Scientist: The target is a HIRAN domain-containing protein from Aeromonas, possibly just one domain of it: MSSLYVIWQDPQPQSRMWIPVAKLEHKDNLFILSYTKGANHKNFSGLPRMQSKDKTYFSEDIFPFLSNRILSSRRPEYHSMLEWTDMNSDDFDLFRFLGVTSGSKTTDNFRVILSPERNGSDIYSFNFFVSGHRYMEPVQDESLMLTPGEKIDYEFERTNSHDSLAVALFHGERKIGYFPKYLNEDIWVLTDILNSERKPLPKITTIKFNADAPEQYKILCEFKSVWPESFKPFSSQDYQPIVSS

The starting binder is a nanobody, numbered sequentially rather than by an antibody scheme: DVQLVESGGGLVNPGGSLRLSCAASGRTFSDFSMGWFRQAPGKEREFVVAISDAGRTADAVSLEGRFTISRDNAKNTVYLQINSLRPEDTAVYYCASGRGYDILRLGYRSGYDYWGQGTLVTVSS

Folding the sequences together gives this model.
């Protein structure tokens, strides 16, 4: 079973918070969508064609509001996206693809997060794109500096005026951007647990530098950590289901 | 042993409405989750709607909310209201019941233990 959370950003306030509103699962050839408690936000009116927040929705195909974030395999841009995400057509996984790209679409306030499963492995791992790289100091021949397997250091930026949970990313002494905002809370919690249990901290390494990609797909990294038994990702109240039977 | 008997099928014009009923016998009806499935000629039986024993509902999104399930525990009956009928809705409609407490399983045929014989709905083209 694979699962994603749908997250939403309120367009009205100046807040930049992403609020989980739904959980999407794929099991036994059906897609299942159910709303989470974050969907009770007063400004959130529900998902297209799924306006009732107390229902569970089933579909044989990926829901339409997500399907347009995926390029057809017949388009040349499809192969570029596979390359940038370090995937190939033989092992393409829709949820992995949506998770690493965040389901990003320039015209709306929805993103998606892959919810990893702890299936007997003690490893918590996922791929992500560095956020905010375009705001960093430009460097000549960056593809020669950010080669596969380069160590990426990170710092918790408590003093960041835009996000007190921000996690800045560094190659050497150079800031290259930020960890994805909507994962920050879990990484703070995970690091806290690992420290208290005296276990190794998470590691971030480069997978690819995509010189020809749009800014949001420039730097692909792997996050990798031991998965302590006490770590439950996505456990805050807004992630909890509205419907429980 | 539970028996389920569907009724209310028939011929309907496009854009019309139809209400199907499913009468249950046997054990206490209120302990069961109830679902509607349909099977068009040459196709697999597919999920339509369901209602849990607690009254929570689940829908097949492709049907665009045109199908509404309800239950009357006093009459041991579940209903399927079908609105804005289309030719592609032509199918045999099956009522199903299971001791379902997990809404996430009600979209699967395996979530149900007992099945009716079905009632045919034909939408003229």
């Amino acid at each position: 079973m694979s699962s994603l959370y749908v997250i939403w950003q309120d367009p009205q306030p100046q807040s930049r918070m992403w609020i989980p509103v739904a959980k999407l699962e794929h099991k036994d050839n059906l897609f299942i969508l159910s709303y989470t408690k974050g969907a009770n936000h007063k400004n959130f009116s529900g998902l297209p064609r799924m306006q009732s927040k107390d229902k569970t929705y089933f579909s044989e195909d990926i829901f339409p509001f997500l399907s347009n974030r995926i390029l057809s395999s017949r388009r040349p841009e499809y192969h570029s996206m596979l390359e940038w995400t370090d995937m190939n057509s033989d092992d393409f996984d829709l949820f992995r693809f949506l998770g690493v790209t965040s389901g990003s679409k320039t015209t709306d306030n929805f993103r998606v997060i892959l919810s990893p499963e702890r299936n007997g492995s003690d490893i918590y791992s996922f791929n992500f794109f560095v956020s905010g790289h375009r705001y960093m100091e430009p460097v000549q021949d960056e593809s020669l500096m950010l080669t596969p397997g380069e160590k990426i250091d990170y710092e918790f930026e408590r003093t960041n005026s835009h996000d007190s949970l921000a996690v800045a990313l560094f190659h050497g002494e150079r800031k290259i951007g930020y960890f994805p905002k909507y994962l920050n809370e879990d990484i703070w919690v995970l690091t806290d647990i690992l420290n208290s249990e005296r276990k190794p901290l998470p590691k971030i390494t480069t997978i690819k530098f995509n010189a020809d990609a749009p800014e949001q797909y420039k730097i692909l990294c792997e996050f990798k950590s031991v998965w302590p038994e006490s770590f439950k990702p996505f456990s805050s109240q807004d992630y909890q289901p509205i419907v429980s039977s | 042993d539970v028996q389920l008997v569907e009724s209310g099928g028939g011929l309907v014009n496009p854009g019309g409405s139809l209400r199907l009923s499913c009468a249950a016998s046997g054990r206490t009806f209120s302990d069961f989750s109830m679902g509607w499935f349909r099977q068009a000629p040459g196709k697999e039986r597919e999920f339509v709607v369901a209602i849990s024993d607690a009254g929570r509902t689940a829908d097949a999104v492709s049907l665009e909310g045109r199908f509404t399930i309800s239950r009357d525990n006093a009459k041991n009956t579940v209903y399927l209201q079908i609105n804005s009928l289309r030719p592609e809705d032509t199918a045999v409609y099956y009522c199903a019941s299971g001791r379902g407490y997990d809404i996430l399983r009600l979209g699967y045929r395996s979530g149900y233990d007992y099945w009716g014989q079905g009632t045919l709905v034909t939408v003229s083209s």

Where does it sit?

Colleague: On target strands that include K27, L30, I32 and T56 to S59, with nearby loop residues such as M50, K55 and V243 to S245. The binder's CDR2 pairs backbone to backbone with the target's T56 to F58, while CDR3 and part of the framework lie alongside. All structures and binding outcomes here are computed, with no experiment behind them.

Scientist: Call the best design so far the template. Its I103, in CDR3, grazes the target's T56, F58, V243 and S245. What does I103→L do to binding?

Colleague: Predicted binding becomes much weaker, and the variant has no reliable pose. Such light contacts don't explain that, though isoleucine's branch near the backbone may help shape the loop.

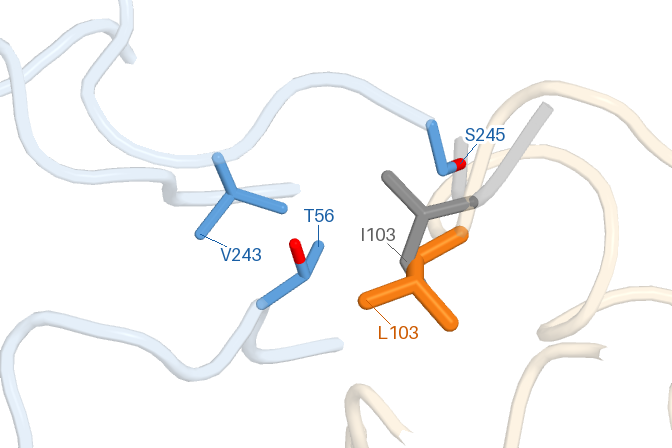
I103→L overlaid on the template's pose near target T56, V243 and S245, with the old side chain gray, the new one orange and target residues blue. Here and below, any dashes link polar atoms that lie close in one sampled model; the text follows the consensus of the predictions, so the two can differ.

Scientist: In CDR2, A58 rests on the target's T56 and F58. Binder D59 hydrogen-bonds to their backbones, lies against target Y57 and forms a salt bridge with target K55. Would A58→M with D59→M be a gain or a loss?

Colleague: A large predicted loss, with no dependable placement. Methionine cannot make the salt bridge, and the added bulk could crowd the paired strands, but the mutations can't be judged separately.

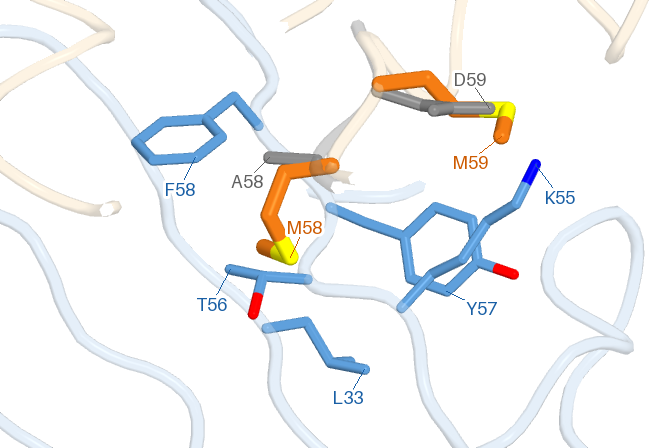
A58→M and D59→M on the template's pose, beside target K55 to F58.

Scientist: L104 in CDR3 brushes the target's E25, I32, T56 and F58. If L104→I came with D59→W, replacing the partner of target K55, would binding suffer?

Colleague: Yes, badly, in the prediction, and no clear pose emerges. Trading a small acid for a bulky ring is a plausible cause, though L104→I may contribute.

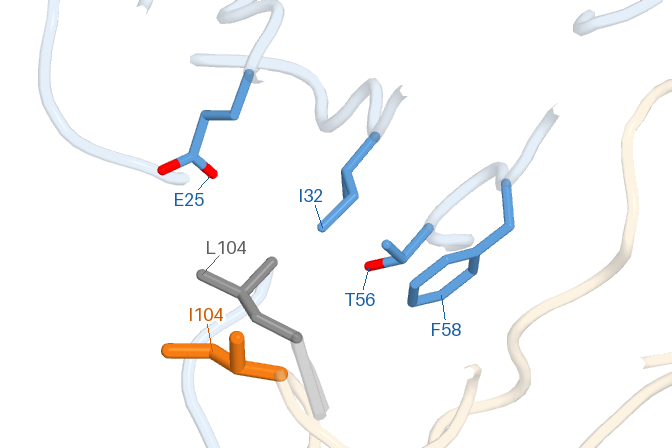
L104→I on the template's pose, near target E25, I32, T56 and F58.

Scientist: Does D59→L at that salt bridge improve or spoil binding when paired with L106→I, where CDR3 only skims target F58?

Colleague: It is predicted to spoil it severely, leaving the docking uncertain. Leucine has roughly aspartate's shape without its charge, which hints that charge matters, but the second mutation clouds this.

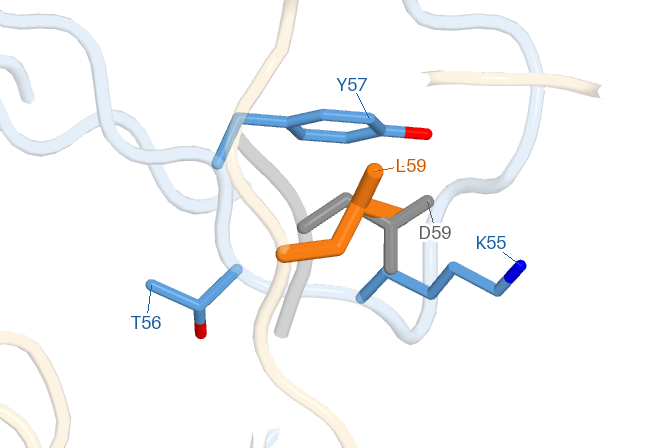
D59→L beside target K55, T56 and Y57.

Scientist: Y108 in CDR3 hydrogen-bonds to the backbone of target K27 and packs against that residue, D28, L30, I32 and F58. Does Y108→S, with D59→S opposite target K55, compromise recognition?

Colleague: Yes, predicted recognition falls sharply, without a trustworthy pose. Serine offers neither a broad ring nor a negative charge, so either mutation could be responsible.

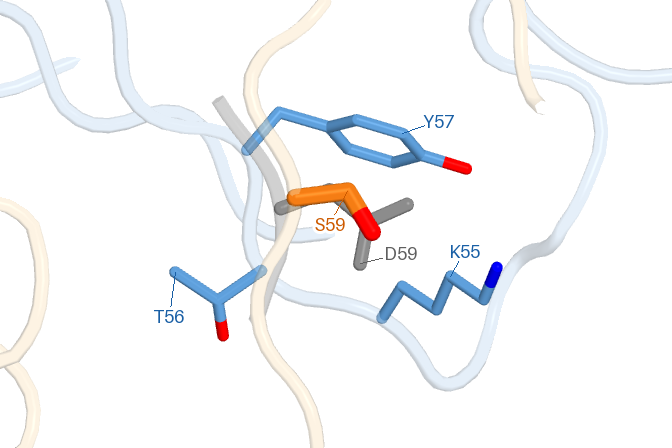
D59→S beside target K55, T56 and Y57.

Scientist: T57 in CDR2 makes a backbone hydrogen bond with target T56. What follows from T57→I?

Colleague: Predicted binding becomes stronger, and this variant becomes the template. I57 keeps the backbone bond and now packs on target K55. Contact with target T56 is also gained by binder I103 and lost by A58. Isoleucine probably keeps threonine's preference for strands while offering more nonpolar surface to the lysine's hydrocarbon stem.

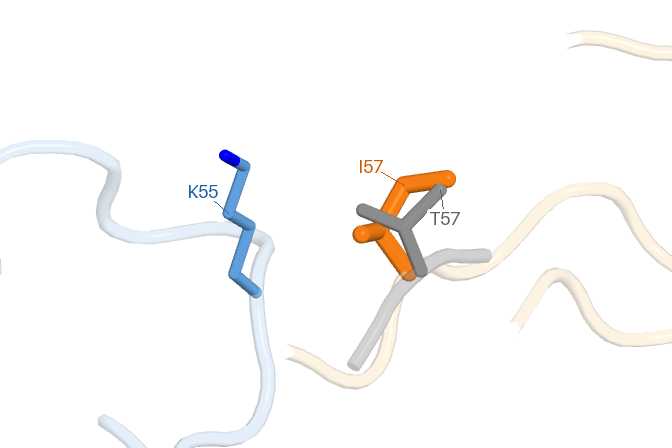
T57→I beside target K55.

Scientist: Binder Y108 still bonds to target K27 and covers D28, L30, I32 and F58. Is Y108→D a gain or a loss?

Colleague: A heavy loss in the model, with no settled pose. Aspartate is probably too short and polar to cover that largely hydrophobic patch, and it brings a like charge toward target D28.

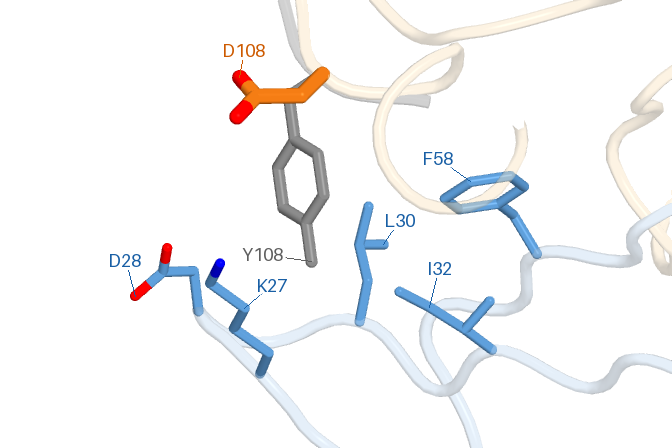
Y108→D on the template's pose, among target K27, D28, L30, I32 and F58.

Scientist: D102 in CDR3 has no persistent contact with the target. Would binding suffer with D102→K?

Colleague: Yes, it is expected to suffer greatly, and the binder has no convincing placement. Contacts don't account for this. Reversing the charge might disturb the loop itself.

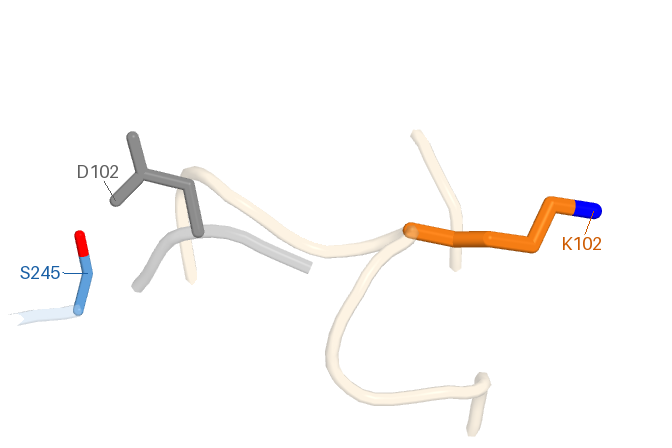
D102→K on the template's pose, near target S245.

Scientist: G107 in CDR3 lightly touches target L30 and F58. Does G107→R, together with Y108→D on the neighboring hydrophobic patch, improve or spoil binding?

Colleague: It spoils predicted binding badly, and the pose is unresolved. Y108→D does that alone, so this says little about the arginine.

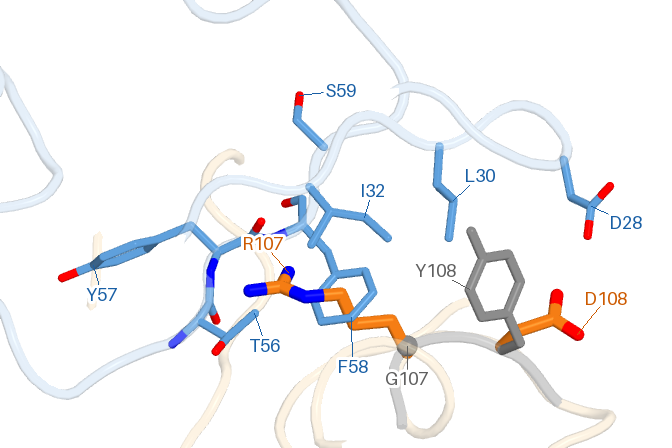
G107→R and Y108→D on the template's pose, near target D28, L30, I32 and F58.

Scientist: Does G107→M alone, at that light contact with target L30 and F58, compromise recognition?

Colleague: Yes, modelled recognition is far poorer, with no firm docking. Even a hydrophobic side chain may find no room here, or the loop may need backbone angles that only glycine adopts easily.

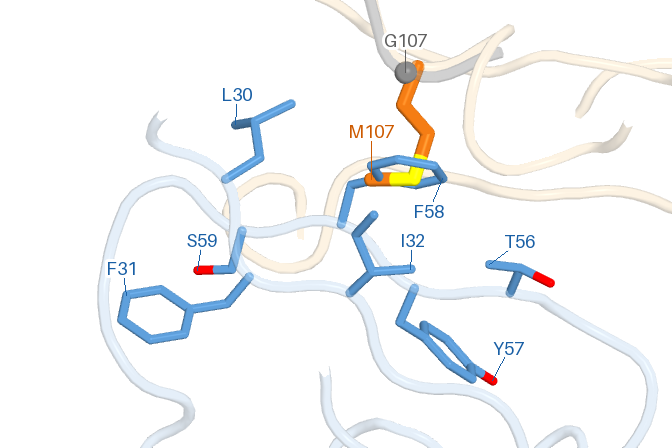
G107→M on the template's pose, near target L30, I32 and F58.

Scientist: What does Y108→R do, replacing the ring that lies over target L30, I32 and F58?

Colleague: Computed binding becomes much weaker, with no credible pose. Arginine is long and can donate hydrogen bonds, yet it fares poorly, as aspartate does. I infer that the patch prefers an uncharged, broad surface.

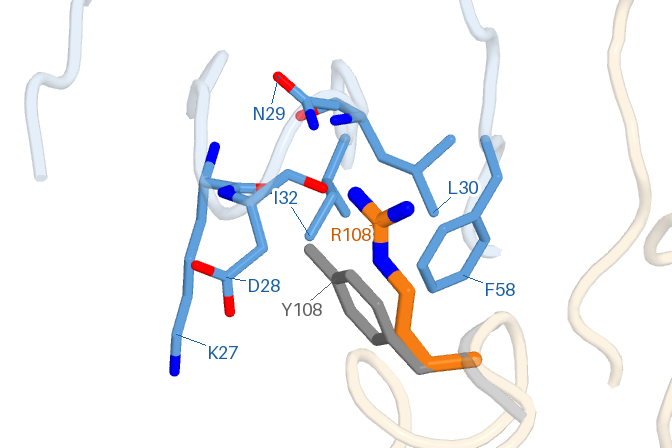
Y108→R on the template's pose, among target K27, D28, L30, I32 and F58.

Scientist: Back in CDR2, would D59→R at the salt bridge with target K55 be a gain or a loss?

Colleague: A large predicted loss, and the placement is unreliable. An attractive pair would become two neighboring positive charges.

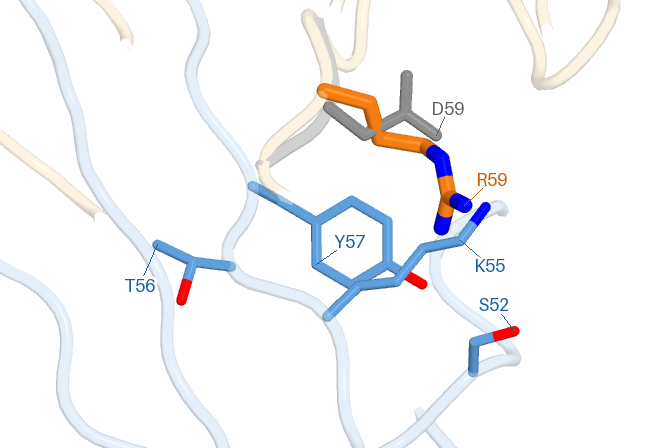
D59→R on the template's pose, near target S52, K55, T56 and Y57.

Scientist: If D59→S were made by itself, opposite the same lysine, would binding suffer?

Colleague: Yes, predicted binding drops steeply, again without a secure pose. Serine adds no bulk or repulsion and could still make the backbone bonds, so the missing carboxylate is the likeliest cause. Every replacement tried here lacks that negative charge.

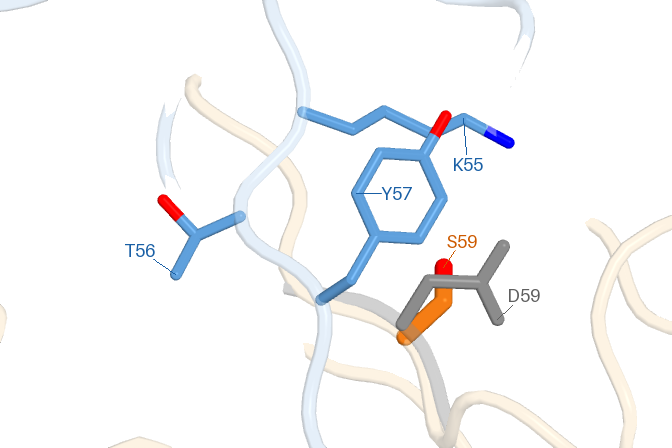
D59→S on the template's pose, beside target K55, T56 and Y57.

Scientist: G111 in CDR3 makes no lasting target contact. Does G111→A improve or spoil binding?

Colleague: It improves predicted binding, and the template takes it on. A111 makes no lasting contact either, and binder I103 stops packing on target T56, so contacts don't explain the gain. Alanine may steady the loop by limiting its flexibility.

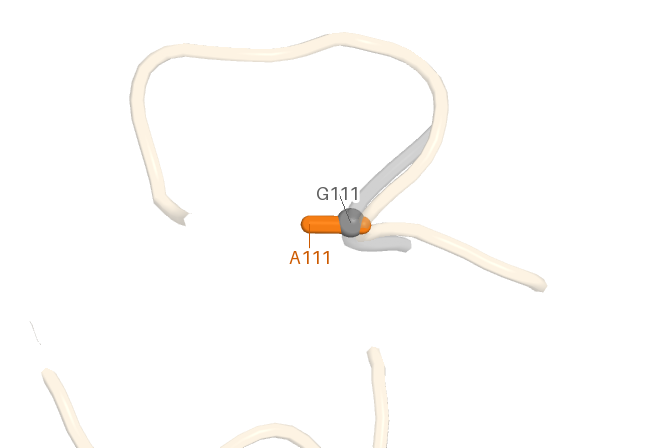
G111→A, with no target residue close enough to draw.

Scientist: In this template, neither S52 in CDR2 nor Y101 in CDR3 touches the target consistently. Does S52→T with Y101→S compromise recognition?

Colleague: No, predicted recognition improves, and both mutations join the template. T52 still has no regular contact, S101 just grazes target S245, and binder I103 packs on target T56 again. The loops may settle better, but neither mutation can be credited alone.

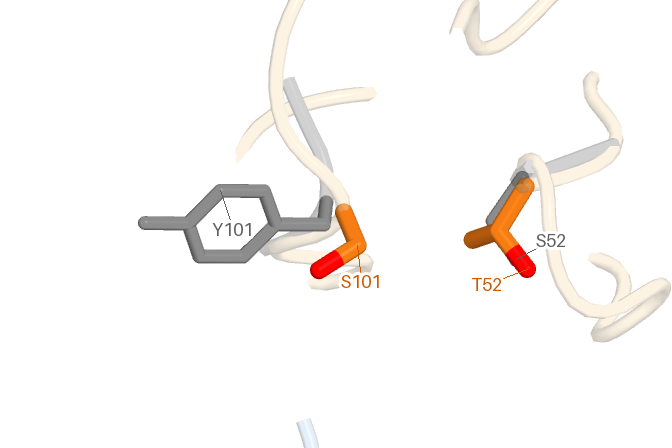
S52→T and Y101→S, with no target residue close enough to draw.

Scientist: What comes of G107→P with Y108→M, where the glycine skims target L30 and F58 and the tyrosine covers the patch and bonds to target K27?

Colleague: Predicted binding becomes far weaker, with no well-defined pose. Proline constrains the backbone, while methionine, though hydrophobic, lacks the ring and hydroxyl. Either could be the cause.

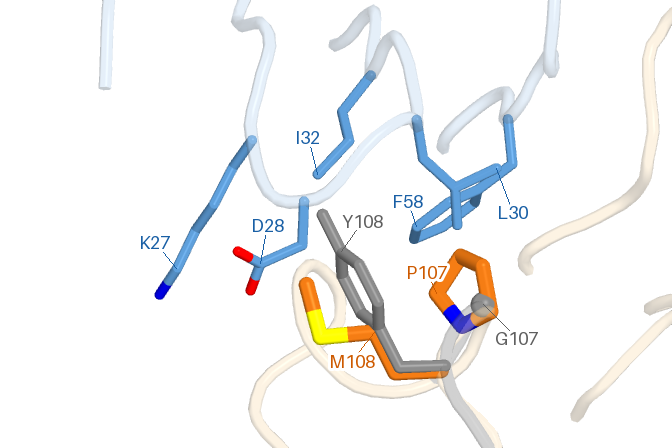
G107→P and Y108→M on the template's pose, near target K27, D28, L30, I32 and F58.

Scientist: Which design comes out best overall?

Colleague: The template carrying S52→T, T57→I, Y101→S and G111→A: DVQLVESGGGLVNPGGSLRLSCAASGRTFSDFSMGWFRQAPGKEREFVVAITDAGRIADAVSLEGRFTISRDNAKNTVYLQINSLRPEDTAVYYCASGRGSDILRLGYRSAYDYWGQGTLVTVSS

Its predicted binding is far better than the starting design's, although confidence in the interface is only moderate.

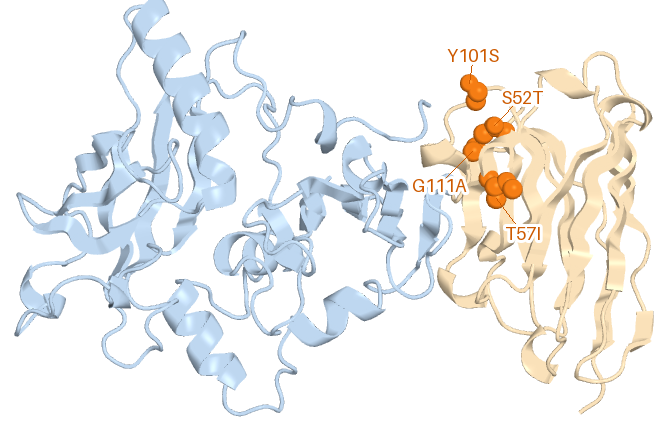
The final complex, with the target pale blue, the binder pale orange and the changed side chains as orange spheres.

Scientist: So what does this target want from a binder?

Colleague: The predictions favor a backbone that pairs with the target's T56 to F58, with aspartate at binder position 59 for the salt bridge to target K55 and isoleucine at binder 57 to pack against that lysine. They favor tyrosine at binder 108, covering target L30, I32 and F58 and bonding to the backbone of K27. The binder's F47 and A58 also rest on target F58, and its V61 on target M50, Y57 and F63, though none is tested alone.

Within the binder, the models favor keeping G107, I103 and D102, and adopting A111 and the T52 and S101 pair, whose benefits seem indirect. They argue against removing the negative charge at 59, putting a charge at 108, adding bulk at 107, or assuming that a residue with little target contact is free to change.